The starting design is an 84-residue helical minibinder modelled against a CdiI immunity protein domain-containing protein from Brenneria.

Starting design: SEEEKRELIKKLKRLLPKYYKKTVEINKNPSNMEADKEFREYVRQGDLEKAIEVIKEDLEYYKEKYPENKELREIIEKIEKLIE

Target: MDDYPLLRNLIGAYFNQDIDIIAGTDSFEGQVEYYLADASEGFLRALTAEMDEFEARHPGELDDAFMQTFHPEVEIDDVGQFFADFRAIIQSKRNV

Backbone model:
């Protein structure tokens, strides 16, 4: 079984060179909202768990491990901040 | 028309990630991201016929997998008529 299937989909299918067209906006918050629009509560927990596990497995080398694992088309300079921003948006949208 | 083709392709770009997401949630690791990457590259180059050709197997798979989704079926049917 491949590890981190939700993160692989997030990076491969959404946050790629075409994310502004896919989401219909240049706004990071709008892009995350588009990705999350049809997400169930179970999906959100699974995604958050993947982010938590990935961080826990790669202390001190998160950015390099992310690059090696997901091969993103678009550079993510601070993966820890990317996950933190993503979690913040999840928290703010959970009531809708 | 060329404008009609561009609008259909834009709709497809927005819909495909949702189907990849559903498939990943169920199957946990679909291997079809390379076809999507080629699709997006051909669209950027303006070669819409090649773009549809490289993604065609994914489109047929999702049409069969999620037959209740009228929107996807309608987009595929319209694209087929515009291309031949």
């Amino acid at each position: 079984m491949d590890d981190y299937p939700l993160l692989r989909n997030l990076i491969g299918a959404y946050f790629n060179q075409d994310i502004d067209i896919i989401a219909g906006t240049d706004s990071f918050e709008g892009q995350v909202e588009y990705y999350l629009a049809d997400a169930s509560e179970g999906f959100l927990r699974a995604l958050t768990a993947e982010m938590d596990e990935f961080e826990a497995r790669h202390p001190g080398e998160l950015d390099d491990a992310f690059m090696q694992t997901f091969h993103p088309e678009v550079e993510i300079d601070d993966v820890g901040q990317f996950f933190a921003d993503f979690r913040a948006i999840i928290q703010s949208k959970r009531n809708v | 028309s060329e404008e009609e083709k561009r609008e259909l392709i834009k709709k497809l770009k927005r819909l495909l990630p949702k189907y990849y997401k559903k498939t990943v949630e169920i199957n946990k690791n679909p291997s079809n991201m390379e076809a999507d990457k080629e699709f997006r590259e051909y669209v950027r180059q303006g070669d819409l016929e090649k773009a549809i050709e490289v993604i065609k197997e994914d489109l047929e798979y999702y049409k069969e997998k999620y037959p209740e989704n009228k929107e996807l079926r309608e987009i595929i049917e319209k694209i087929e008529k515009l291309i031949e």

The binder's first helix lies along the target's Ala13, Tyr14, Ile22, Tyr34, Tyr35 and Phe43, while its second faces a target loop carrying Asn16, Gln17 and Asp18. All structures and outcomes here are computed from models of the interface, not measured. Each round edits the best design so far and is compared with it, and edits are kept only when predicted binding improves.

What do histidine in place of Lys37 and serine in place of Arg40 do to the binder's second helix? Predicted binding is far weaker, and the model cannot place the binder reliably. Lys37 only grazes the target's Glu73, whereas Arg40 forms salt bridges with both Asp18 and Glu73. Losing those is the likelier cause, though the paired edits cannot be separated.

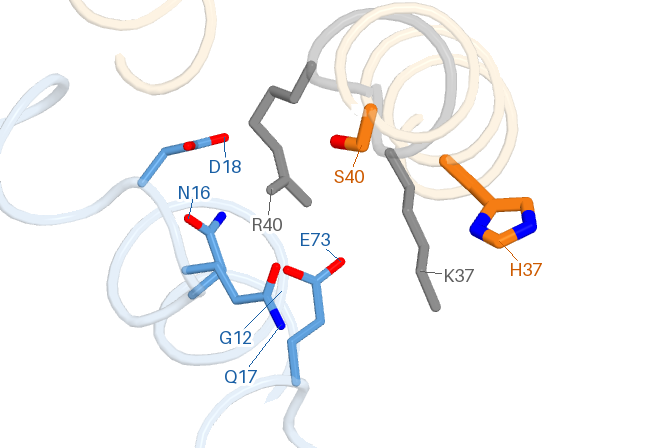
His37 and Ser40 near the target's Asp18 and Glu73, with old side chains gray, new ones orange and target residues blue. Dashes in these pictures mark polar contacts in a single prediction; the description keeps to bonds found in a majority of the models.

How does arginine in place of Lys28, in a binder loop, fare? Predicted affinity is about the same. Lysine brushes the target's Pro5, and arginine adds only glancing contact with Leu6 and Ala46. Two contacts lost along the binder's first helix make little apparent difference.

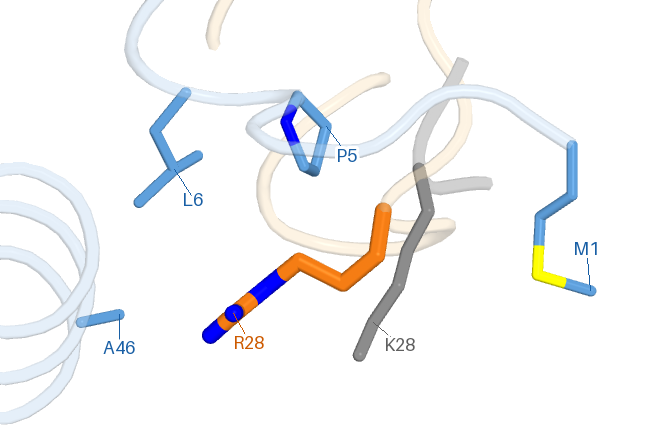
Arg28 near the target's Pro5, Leu6 and Ala46.

What about glycine in place of Lys13, with threonine in place of Met33? The pair is expected to reduce affinity. Position 13, in the first helix, loses its salt bridge to the target's Asp18. Position 33, in the second, still meets the target's Gly12 but no longer Ala13. Either could matter, as could glycine's tendency to loosen a helix.

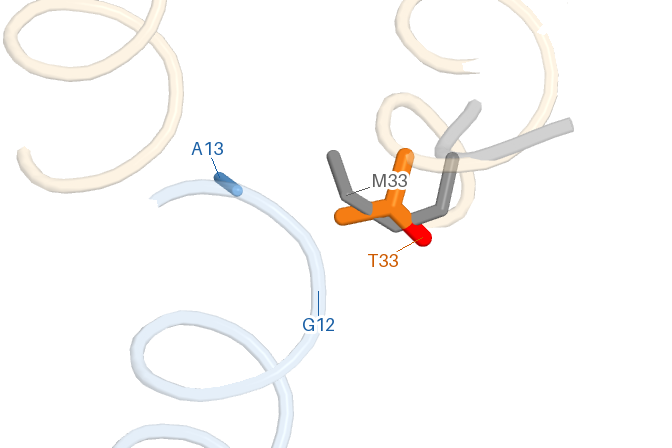
Thr33 beside the target's Gly12 and Ala13.

Does arginine in place of Lys18 change anything in the first helix? Predicted binding holds level. Arginine keeps the positive charge, the backbone hydrogen bond to the target's Tyr14 and the packing against Tyr34. Its added contact with Asp38 brings no evident gain.

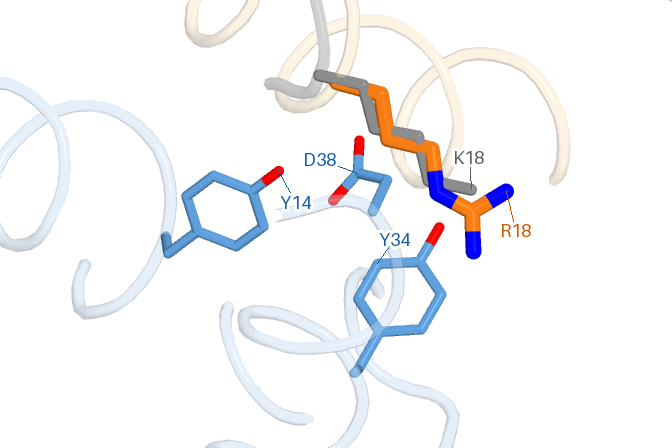
Arg18 with the target's Tyr14, Tyr34 and Asp38.

What follows from tyrosine in place of Pro17, in the same helix? The design is less likely to bind, by the model. Tyrosine meets the target's Ala13, Tyr14 and Ile22 just as proline does, but the binder's Lys13, Arg14 and Lys18 each lose a contact. The larger ring probably nudges its neighbours out of position.

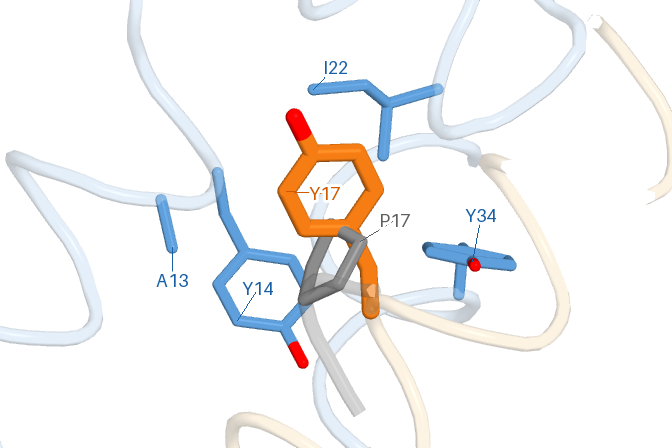
Tyr17 among the target's Ala13, Tyr14 and Ile22.

What is the effect of lysine in place of Arg40? Predicted affinity is much lower, and no dependable binding pose emerges. Charge alone seems insufficient. Arginine's broad guanidinium group can engage the target's Asp18 and Glu73 together, which is harder for lysine's single amino group.

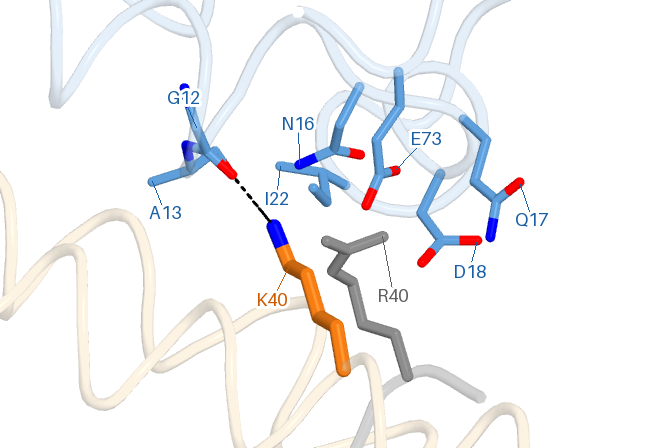
Lys40 near the target's Asn16, Asp18 and Glu73.

How do methionine in place of Arg14 and methionine in place of Lys28 work together? Predicted binding is weaker. Arg14, in the first helix, packs against the target's Ile22 and hydrogen-bonds to the backbone of Ile22 and Ala23. Met14 keeps only its own backbone bond to the target's Tyr34. Position 28 stays peripheral, so suspicion falls on position 14, without proof.

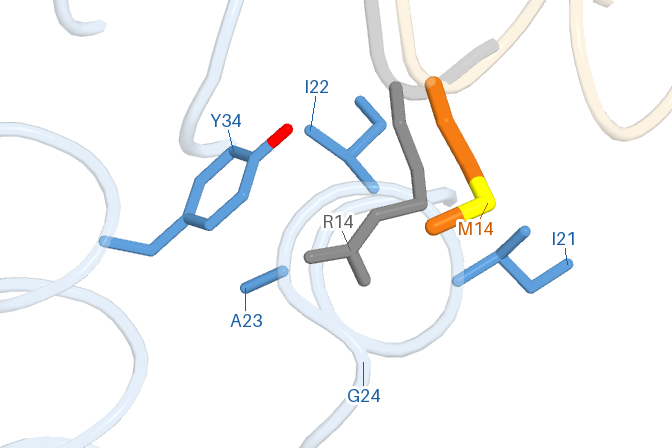
Met14 near the target's Ile22, Ala23 and Tyr34.

And leucine in place of Arg14, on its own? This edit is expected to reduce affinity. Leucine still packs against the target's Ile22, but its side chain cannot donate hydrogen bonds to the backbone there, which suggests those bonds matter.

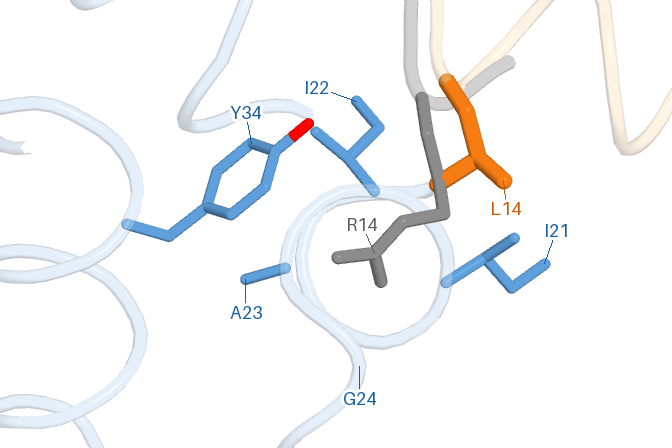
Leu14 near the target's Ile22, Ala23 and Tyr34.

What comes of tyrosine in place of Lys28, plus lysine in place of Arg40? The design is far less likely to bind, by the model, and its placement is uncertain. Lys40 alone already does comparable harm, presumably by disrupting the bridges to the target's Asp18 and Glu73, so little can be learned about Tyr28.

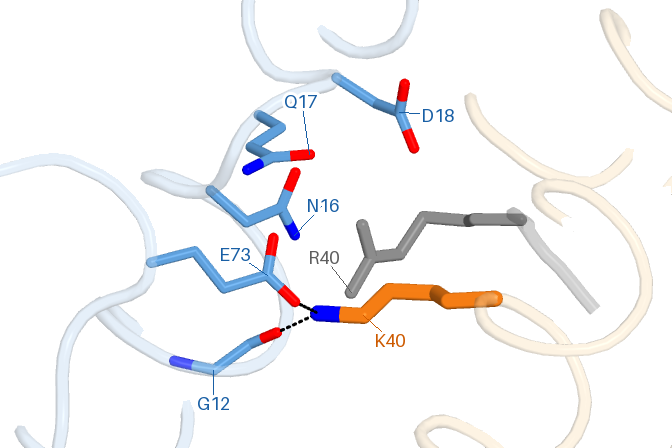
Lys40 with the target's Gln17, Asp18 and Glu73.

How does the model treat tyrosine in place of Arg40? Predicted affinity falls sharply, with no trustworthy pose. Tyrosine is bulky and can hydrogen-bond, but it lacks the positive charge that the target's acidic Asp18 and Glu73 appear to need.

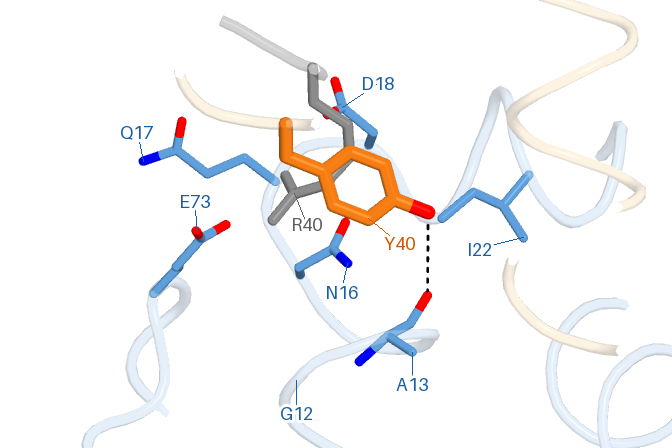
Tyr40 near the target's Asn16, Asp18 and Glu73.

What does glutamate in place of Lys18 do? Predicted binding weakens. The backbone bond to the target's Tyr14 survives, but packing against Tyr34 goes, and the binder's Arg14 and Arg40 also lose contacts. Since lysine and arginine do equally well here, repulsion from the target's nearby Asp38 is a plausible cause.

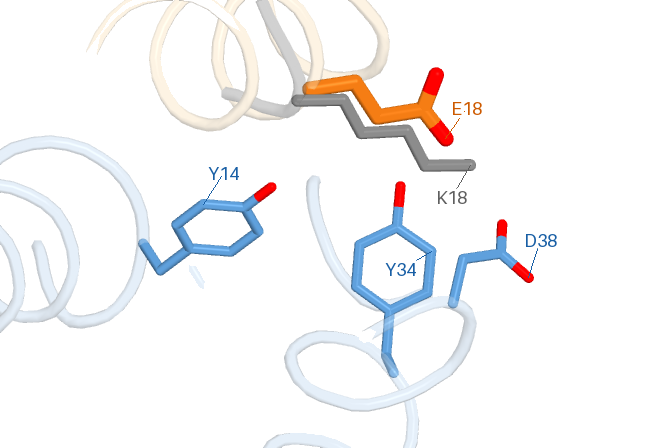
Glu18 with the target's Tyr14, Tyr34 and Asp38.

Where does leucine in place of Lys13 lead? Predicted affinity is higher, and this becomes the best design so far. The salt bridge to the target's Asp18 gives way to faint contact with Ile21 and Ile22, which hardly explains the gain. Leucine may suit that nonpolar surface and steady the helix in ways glycine cannot, while the binder's Arg40 and Arg44 still pair with Asp18.

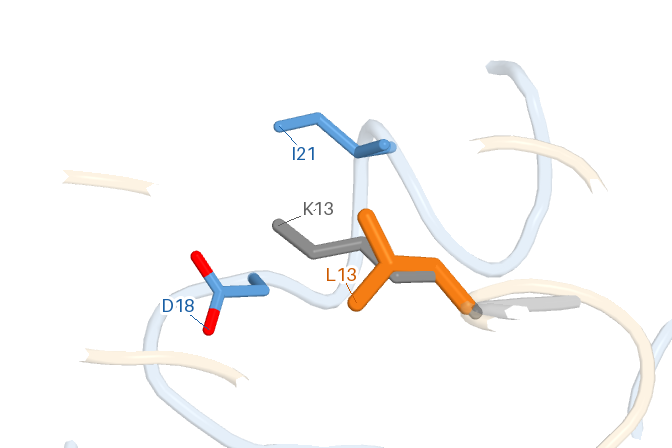
Leu13 near the target's Asp18 and Ile21.

With Leu13 carried forward, what about lysine in place of Glu60? Predicted affinity is essentially unchanged. Neither residue, on the binder's third helix, makes steady contact with the target. Elsewhere the binder's Leu13 packs more closely and its Arg14 loses a hydrogen bond, but the edit is not kept.

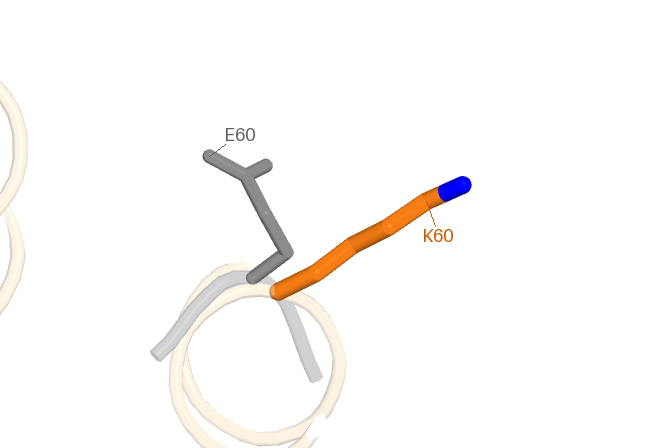
Lys60, with no target residue close enough to draw.

How does lysine in place of Arg40 fare alongside Leu13? Predicted binding is much weaker. This time the model shows the contacts: lysine still rests on the target's Asn16 but bridges neither Asp18 nor Glu73. The binder's Arg44 picks up Glu73, apparently without making up the loss.

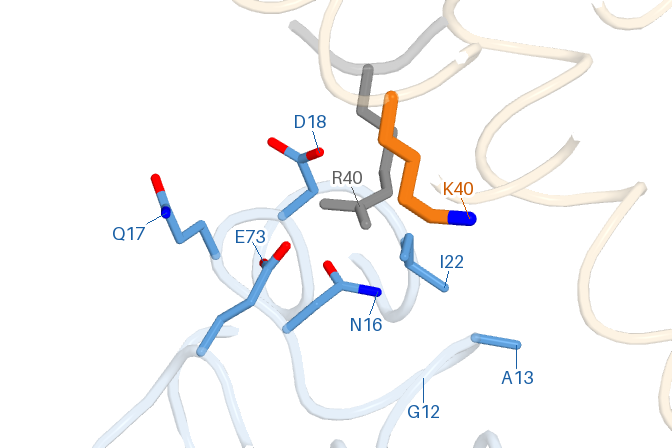
Lys40 beside the target's Asn16, Asp18 and Glu73.

What happens with isoleucine in place of Arg14? The design is less likely to bind, by the model. The branched side chain only skims the target's Ile21, Ile22 and Tyr34, and all the position's hydrogen bonds disappear. Like methionine and leucine, it has no side-chain donor for the target's backbone, a likely shared shortcoming.

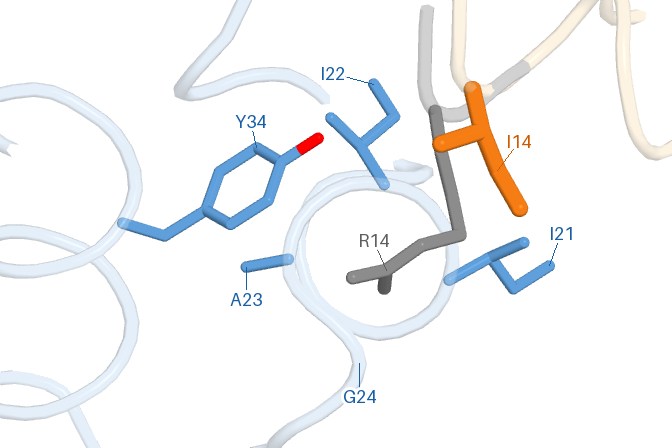
Ile14 near the target's Ile21, Ile22 and Tyr34.

What does tyrosine in place of Arg40 do in the Leu13 design? It is expected to reduce affinity greatly, and the pose is again unresolved. As before, a neutral ring cannot replace the salt bridges to the target's Asp18 and Glu73.

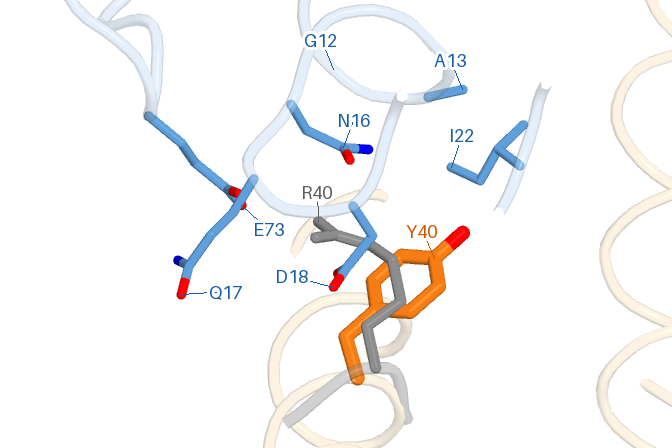
Tyr40, overlaid on the earlier design's pose, near the target's Asp18 and Glu73.

What of serine in place of Pro17, together with lysine in place of Met33? Predicted affinity is far lower, and the model finds no convincing fit. Both original residues pack against the target's Ala13, and proline also meets Tyr14 and Ile22. Polar replacements may suit this nonpolar patch poorly, but neither edit can be singled out.

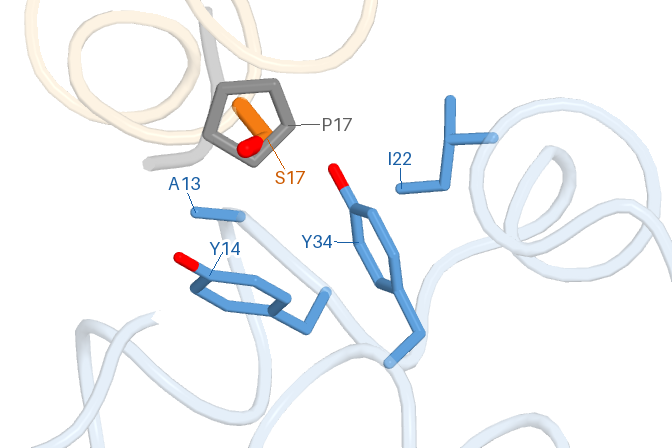
Ser17 among the target's Ala13, Tyr14 and Ile22.

How do lysine in place of Arg14 and methionine in place of Lys21 play out in the first helix? Together they are expected to enhance affinity, and both join the best design so far. Lys14 gives up the hydrogen bond to the target's Ala23 but keeps the one to Ile22. Met21 loses contact with the target's Asn9 and a hydrogen bond to Tyr35, yet stays among Tyr14, Tyr35 and Phe43 and adds packing against Asp38 and Ala39. Meanwhile the binder's Lys18 trades its bond to the target's Tyr14 for a salt bridge with Asp38. An uncharged chain may suit this aromatic pocket, though the credit belongs to the pair.

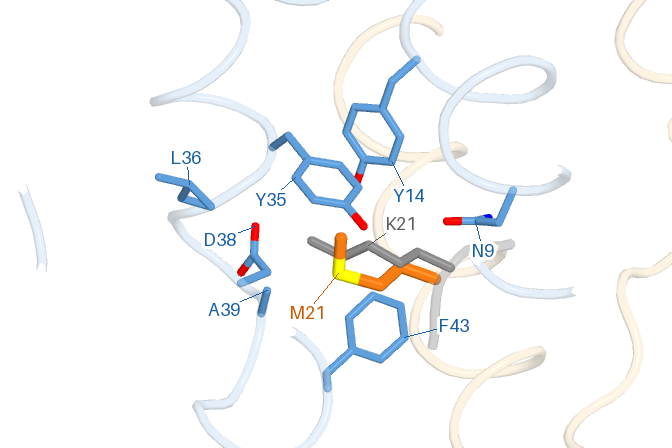
Met21 among the target's Tyr14, Tyr35, Ala39 and Phe43.

What does valine in place of Asn29, in the binder's loop, do? Predicted binding is stronger, so the edit is kept. Asparagine lightly touches the target's Asp2 and Pro5, and valine only Pro5. These slight contacts do not explain the improvement.

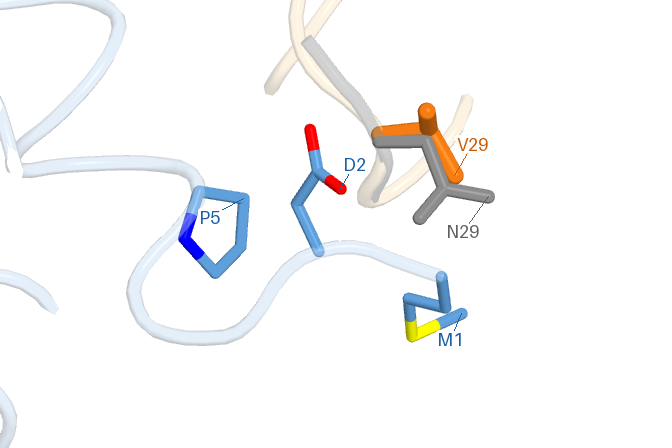
Val29 near the target's Met1, Asp2 and Pro5.

The overall best design carries Leu13, Lys14, Met21 and Val29. Its predicted binding is far stronger than the starting design's, and its interface is modelled with confidence.

Final design: SEEEKRELIKKLLKLLPKYYMKTVEINKVPSNMEADKEFREYVRQGDLEKAIEVIKEDLEYYKEKYPENKELREIIEKIEKLIE

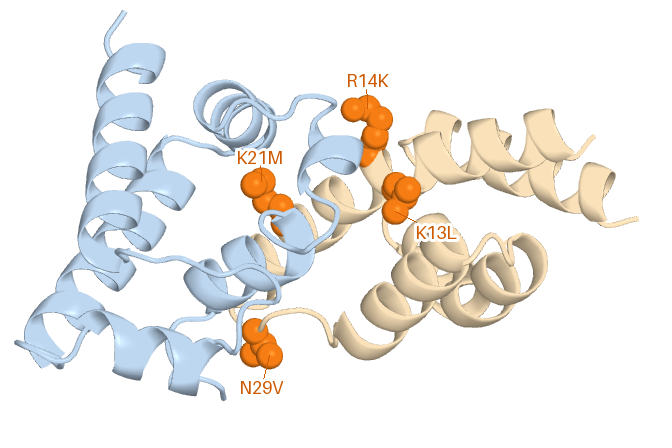
The final complex, with the target pale blue, the binder pale orange and changed side chains as orange spheres.

Above all, the predictions favor arginine at binder position 40, bridging the target's Asp18 and Glu73, with the binder's Arg44 also engaging Asp18. Along the first helix, they favor a long, positive hydrogen-bond donor at 14 for the target's Ile22 backbone, compact proline at 17 against Ala13 and Tyr14, and a positive residue at 18 near Asp38. Nonpolar side chains do well at 13, at 29 and, tested only alongside Lys14, at 21 in the target's aromatic pocket. Binder Met33 is worth retaining against the target's Ala13, though it is never edited alone, while 28 and 60 tolerate the single edits tried. The predictions argue against replacing Arg40, even with lysine, and against a purely nonpolar side chain at 14, a bulky ring at 17 or a negative charge at 18.